Q: The target is a peroxidase from Planctomycetota, possibly a single domain of it: MLFRILQDPHDRPGHVDVGEHQDPGHPPHDFKDHAMPRLSLIEPAAAEGAAADVLSSAPFNIFKGMANNPVMMEGLMAMGGAISKSGAISALEAEAVMLRVSERNGCGYCLAAHTKIASGVGVDDAKAESFRRGEGTSDRERALLRFADAVAEKNGCIEDAELEAFRAAGFDDAAVVEVIAAIAWMTFTNLFNHVNETEVDFPPVVTPVGV

The starting design is a 70-residue minibinder: SEEELDREFARIKIDAIRNYFAGDLDNPEIRETLERLEKLSSFADAYALARENLLPHPKNGVFAGAIFAF

Predicted complex (target, then binder):
Amino acid sequence: MLFRILQDPHDRPGHVDVGEHQDPGHPPHDFKDHAMPRLSLIEPAAAEGAAADVLSSAPFNIFKGMANNPVMMEGLMAMGGAISKSGAISALEAEAVMLRVSERNGCGYCLAAHTKIASGVGVDDAKAESFRRGEGTSDRERALLRFADAVAEKNGCIEDAELEAFRAAGFDDAAVVEVIAAIAWMTFTNLFNHVNETEVDFPPVVTPVGV
Amino acid sequence: SEEELDREFARIKIDAIRNYFAGDLDNPEIRETLERLEKLSSFADAYALARENLLPHPKNGVFAGAIFAF
Repeated sequence: MLFRILQDPHDRPGHVDVGEHQDPGHPPHDFKDHAMPRLSLIEPAAAEGAAADVLSSAPFNIFKGMANNPVMMEGLMAMGGAISKSGAISALEAEAVMLRVSERNGCGYCLAAHTKIASGVGVDDAKAESFRRGEGTSDRERALLRFADAVAEKNGCIEDAELEAFRAAGFDDAAVVEVIAAIAWMTFTNLFNHVNETEVDFPPVVTPVGV
Repeated sequence: SEEELDREFARIKIDAIRNYFAGDLDNPEIRETLERLEKLSSFADAYALARENLLPHPKNGVFAGAIFAF
């Protein structure tokens, strides 16, 4: 009975490879191949409300973690839906902002998801990497990413010239609102996945050193 | 493996779209879009088709966010 309570030091939840713990007396076990999230993992059968509907169709790890608060998950997904339907910036332009924000915030989960989604709106992997670096290939794309960076870095307290440069590239006030919404929406998921330590359940994106 | 995860991501997303709209086959635009989706093998092409033809329909909100925005 008592020996069944003692755990292998390498079986501990939250164990990381970087010298965090020393545990006496058991050989390594490779359970670390399956990262443990920090919040409860809500499986589809246990989900409630709008979370049950989402998880029954799309049981991604991010949703299993968000399902701990179905009301907040519902609101967040509805906002994401509004961004998708807005049209004040193109679907490609929205993904450029999403990728750039996720790169700035260092969220590997979101980078992997949005690289895949971006492929569905005309963004190949090379272009996705360019957006992650804040570059873009047209004057319009560069103006978009500079504006998004300024808003994110300065918490919206941007200079008049920065707003005017965005407008001069052909973006209107509806585009200002949508870019802000995209930054806020993506930041929410970036913060959530970091706090939760959400396991990536799709291919990871290779991040260039020094970005 | 990464290939298995990639196929599973694509499968989950496309199946979610088909299952959500399966009750709306009275709408010929939805029915025709779902039939075209069955013939596509590329996630990028299938997502683009679904985004263009299904996202505008009134049953959006939470589903649209969970499937098209994420």

How does it sit?

A: Its first helix lies against the target's Phe60, Lys116 and the loop around Phe202. Its third helix meets target Ser84, Lys85 and the stretch from Lys116 to Gly120, while its fourth helix and tail reach target Met77 and Trp185. All structures and binding effects here come from computer prediction, not measurement.

Q: The first trial is V62R. What does the binder's Val62 do?

A: It rests against target Glu74 and Met77. With the swap, computed binding goes down sharply. Arg62 forms a salt bridge with Glu74 but gives up Met77, suggesting that a charge pair cannot replace compact nonpolar packing here.

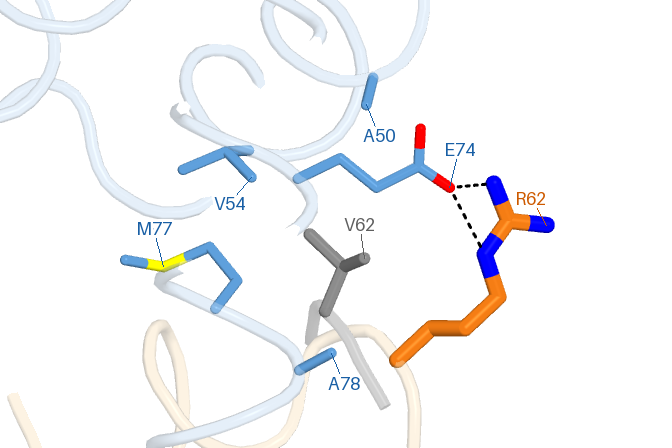
V62R near target Glu74 and Met77, with the old side chain gray, the new one orange and target residues blue. Only one of the repeated predictions is pictured each time, with dashes for its possible hydrogen bonds; the text goes by what most predictions agree on, which may be fewer bonds.

Q: What about F9Q+R51K?

A: Binder Phe9 touches target Phe60, Lys116 and Phe202, and Arg51 hydrogen-bonds to the backbone of target Ser84. This variant is expected to be a much weaker binder, and it has no reliable placement. Putting polar glutamine beside two aromatic rings is a plausible cause, but neither swap is isolated.

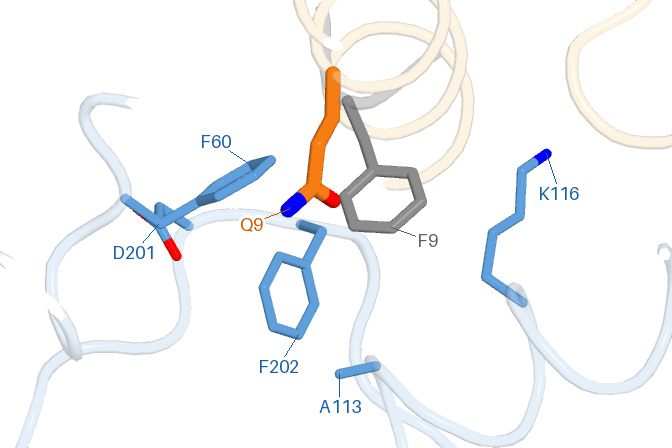
F9Q, with the variant laid onto the earlier pose, near target Phe60, Lys116 and Phe202.

Q: And G61P?

A: Binder Gly61 only grazes target Met77, Ala78 and Gly81. Computed binding stays about level, so the starting design remains the incumbent, the best so far. Proline settles against Ala78, a contact that apparently adds little.

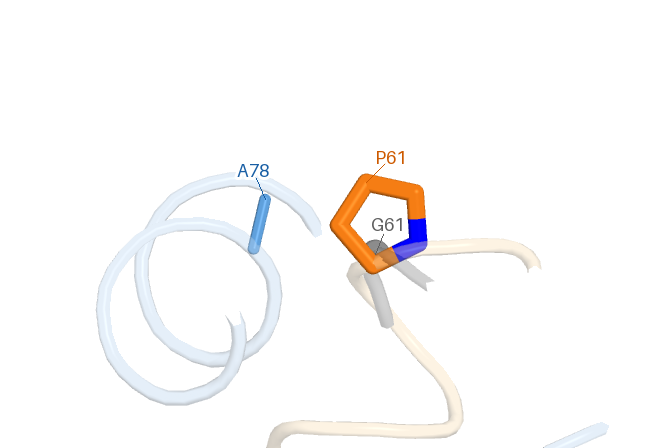
G61P beside target Ala78.

Q: How does K13L fare?

A: Binder Lys13 lies against target Phe60. The variant is expected to be a weaker binder. Leucine finds no lasting contact, and other first-helix contacts shift, so lysine's longer reach may matter at this stage.

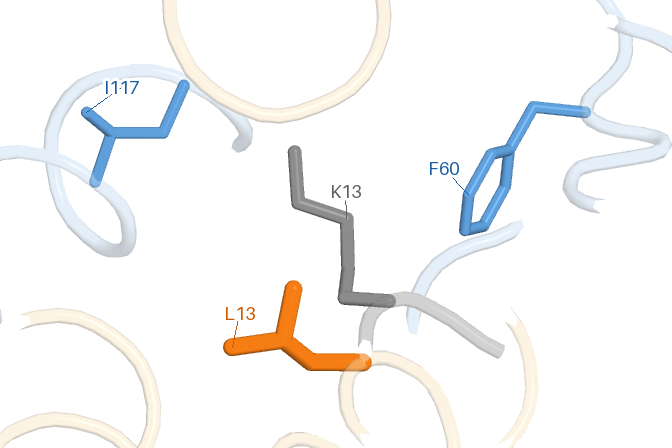
K13L with target Phe60 and Ile117.

Q: What happens with Y47N?

A: Binder Tyr47 covers target Ile117 and Gly120. Computed binding goes far down, and the binder's position becomes uncertain. A short, polar asparagine probably cannot replace the broad ring lying on that helix.

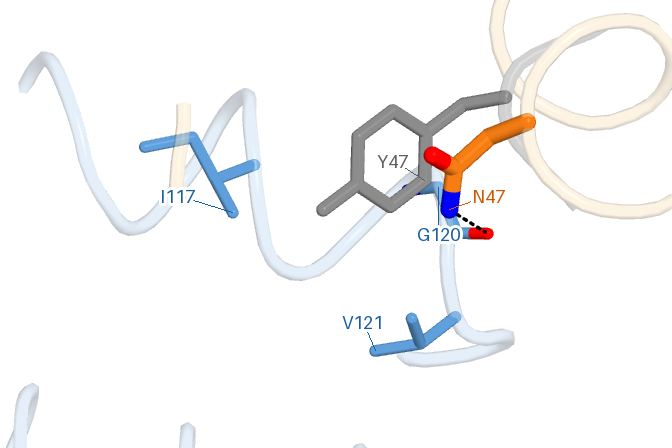
Y47N with target Ile117, Gly120 and Val121.

Q: And N60D?

A: Asn60 sits in a binder loop without a consistent target contact. Computed binding is essentially unchanged, and the swap is not kept. Aspartate finds no partner either, which may be why the added charge matters little.

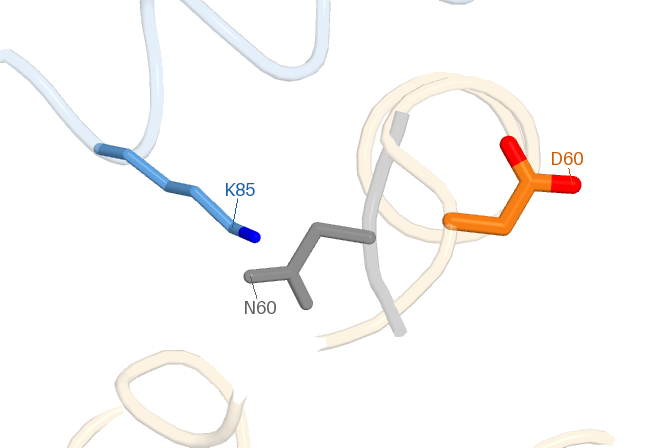
N60D with target Lys85.

Q: What does L5Y do?

A: Leu5, in the binder's first helix, nestles against target Asp201, Phe202 and Pro203. Here computed binding goes down. Tyrosine keeps only Pro203, and binder Phe9 loses target Phe60, as though the larger ring nudges the helix out of place.

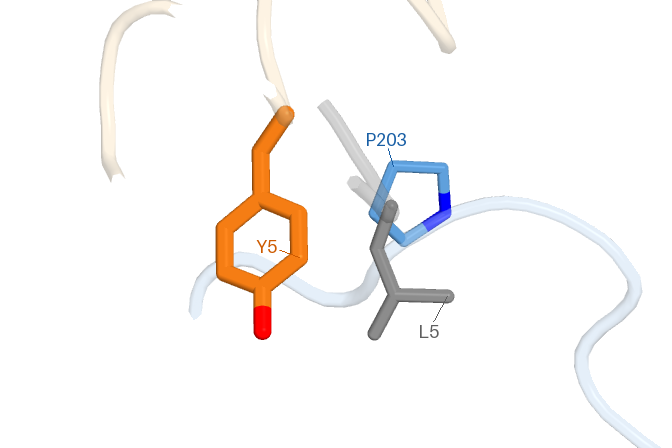
L5Y beside target Pro203, with the old binder laid onto the new pose.

Q: How about P58M?

A: Pro58 is a binder loop residue with no stable hold on the target. The variant is expected to be a much stronger binder and becomes the incumbent. Met58 makes a backbone hydrogen bond to target Lys85, and binder Arg51 gains contact with target Ala91. Replacing proline frees the backbone and restores its amide hydrogen, so the gain may owe more to that than to methionine's side chain.

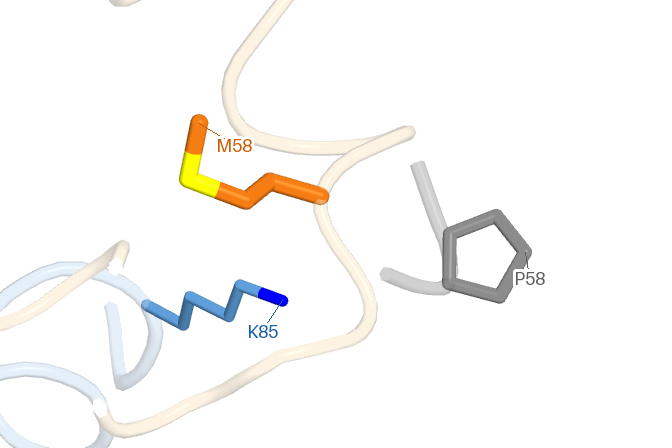
P58M beside target Lys85, with the old binder laid onto the new pose.

Q: With Met58 in place, what comes of F9L?

A: Binder Phe9 still sits among target Phe60, Lys116 and Phe202. Computed binding goes up, and the swap is kept. Leucine holds the same partners, while binder Phe70 gains target His114, Trp185 and Thr189. Some first-helix contacts lapse, including Lys13 with target Phe60. A smaller nonpolar side chain may let the binder seat its tail better.

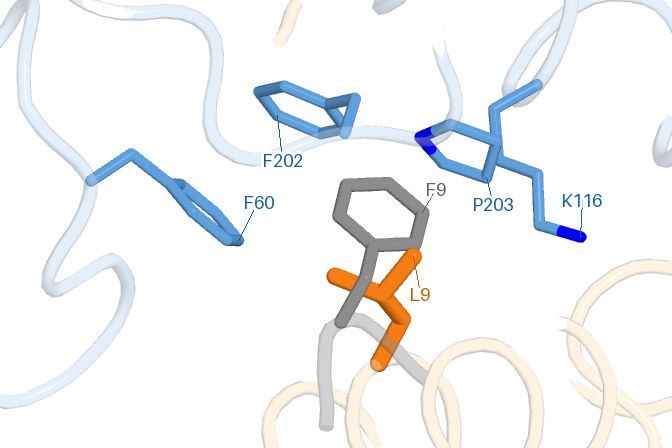
F9L among target Phe60, Lys116 and Phe202.

Q: What about F70G?

A: The binder's terminal Phe70 fills a largely aromatic pocket that includes target Ile62, Phe63, Tyr109 and Trp185. Computed binding holds roughly steady, and the incumbent keeps Phe70. Glycine merely brushes the target, so the contacts do not explain why losing the ring costs so little.

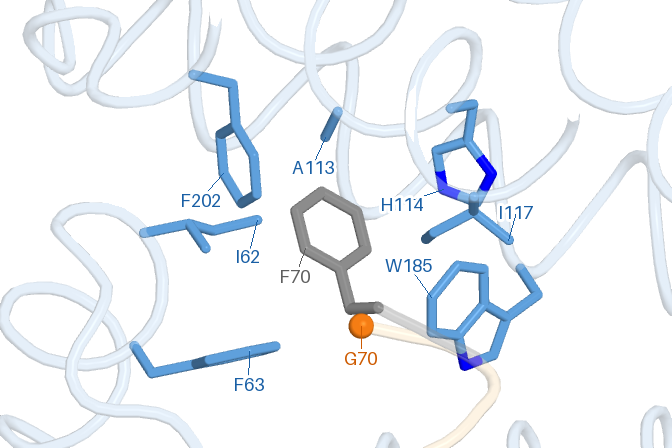
F70G with target Ile62, Phe63 and Trp185.

Q: And R51K+F68R?

A: Binder Arg51 bonds to the backbone of target Ser84 and touches Ala91, while binder Phe68 skims target Ser84 and Ile117. Together the swaps send computed binding steeply down. Lys51 keeps arginine's contacts, and Arg68 gains a hydrogen bond to target Ser84, packing with Met98 and a salt bridge with Glu95. Partly burying a charge may cost more than these repay, though either swap could be responsible.

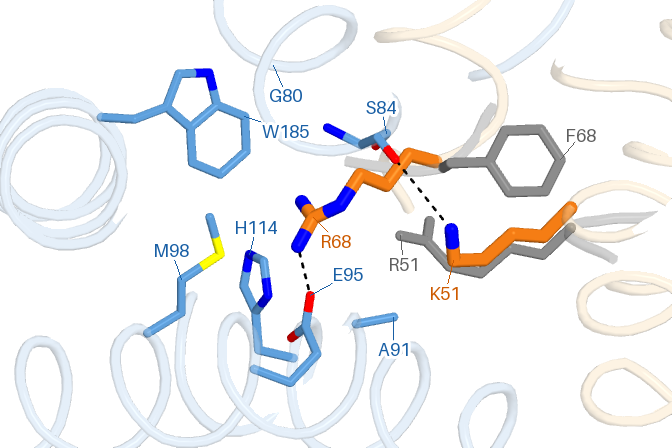
R51K+F68R with target Ser84, Ala91, Glu95 and Met98.

Q: How does A69G turn out?

A: Ala69, in the binder's tail, touches target Gly80 and Trp185. Computed binding hardly moves, and alanine stays. Glycine makes only glancing contacts, so the methyl group seems to contribute little.

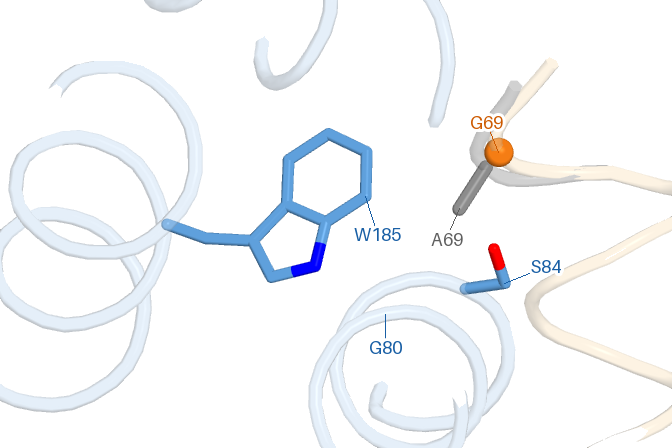
A69G with target Gly80, Ser84 and Trp185.

Q: What of A44I?

A: Ala44, in the binder's third helix, faces target Ser119. The result is expected to be a far weaker binder. Isoleucine touches the same serine, so the contacts offer no explanation, although the space may be too tight for a branched side chain.

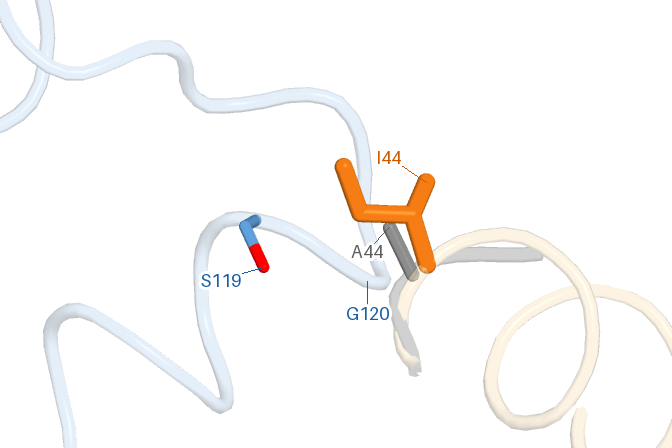
A44I beside target Ser119 and Gly120.

Q: What does L5M+F63L do?

A: Binder Leu5 now touches target Phe202 and Pro203, and the binder's own Phe63 touches target Ser57. Computed binding goes up, and both swaps join the incumbent. Met5 keeps leucine's partners, Leu63 meets target Asp53, and binder Ala66 and Ile67 gain target Val54 and Ser57, respectively. The fourth helix may fit more closely, but neither swap can be credited alone.

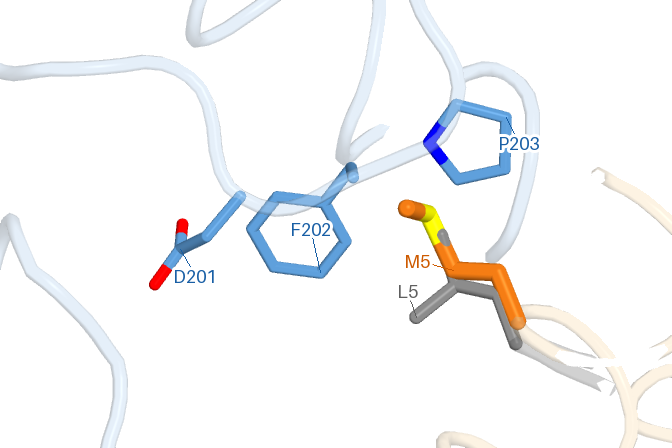
L5M with target Asp201, Phe202 and Pro203.

Q: And A44M+F70L?

A: Binder Ala44 meets target Ser119, and Phe70 contacts target Ile62, Phe63, Tyr109, Ala113 and Trp185. Computed binding goes down a long way. Met44 stays on Ser119, while Leu70 retains only Ile62 and Phe63. Since glycine is tolerated at position 70 and isoleucine is costly at 44, bulk at 44 is the likelier cause, though this trial cannot separate them.

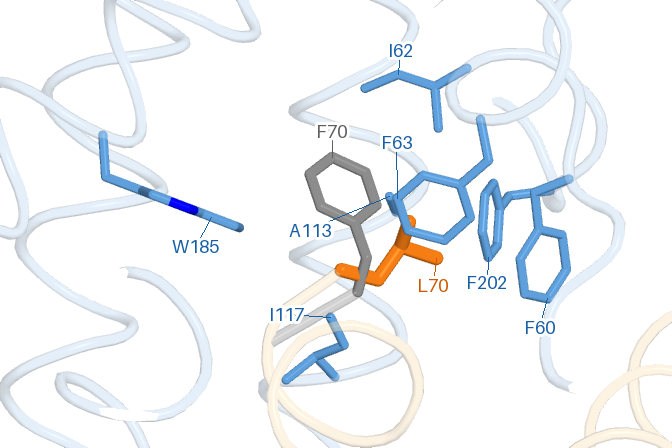
F70L with target Ile62, Phe63, Ala113 and Trp185.

Q: How about L9Y?

A: Binder Leu9 lies among target Phe60, Lys116 and Phe202. The tyrosine variant is expected to be a weaker binder, so leucine stays. Tyr9 keeps those partners and the first helix gains contacts, but binder Ile67 loses target Ser57. As with phenylalanine, a ring here may seat the rest of the binder less well.

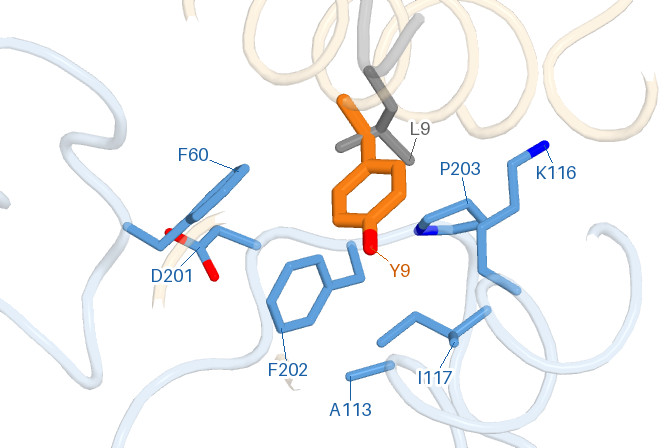
L9Y among target Phe60, Lys116 and Phe202.

Q: Which design comes out best overall?

A: The one carrying L5M+F9L+P58M+F63L, which has a confidently predicted interface and is expected to be a much stronger binder than the start: SEEEMDRELARIKIDAIRNYFAGDLDNPEIRETLERLEKLSSFADAYALARENLLPHMKNGVLAGAIFAF

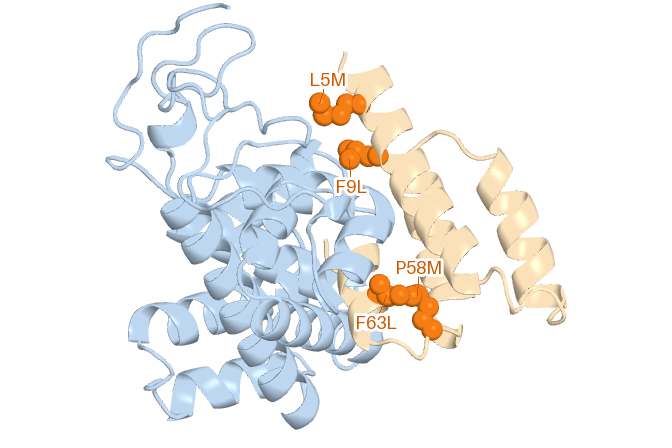
The final complex, with the target pale blue, the binder pale orange and side chains that differ from the start as orange spheres.

Q: What does this target want from a binder?

A: In the binder's first helix, the predictions favor nonpolar side chains without rings: leucine at 9 against target Phe60 and Phe202, and methionine or leucine at 5 by target Pro203. In the third, they favor tyrosine at 47 over target Ile117 and Gly120, and a small alanine at 44. Arg51 is the safer choice by target Ser84, though lysine appears only in paired swaps. They also favor methionine over proline at 58, with a backbone bond to target Lys85, and Leu63 in company with Met5.

The tail tolerates glycine at 69 or 70, despite how snugly Phe70 fits. The predictions argue against bulk at 44, tyrosine at 5 or 9, leucine at 13, asparagine at 47, and trading the nonpolar packing at 62 for a salt bridge.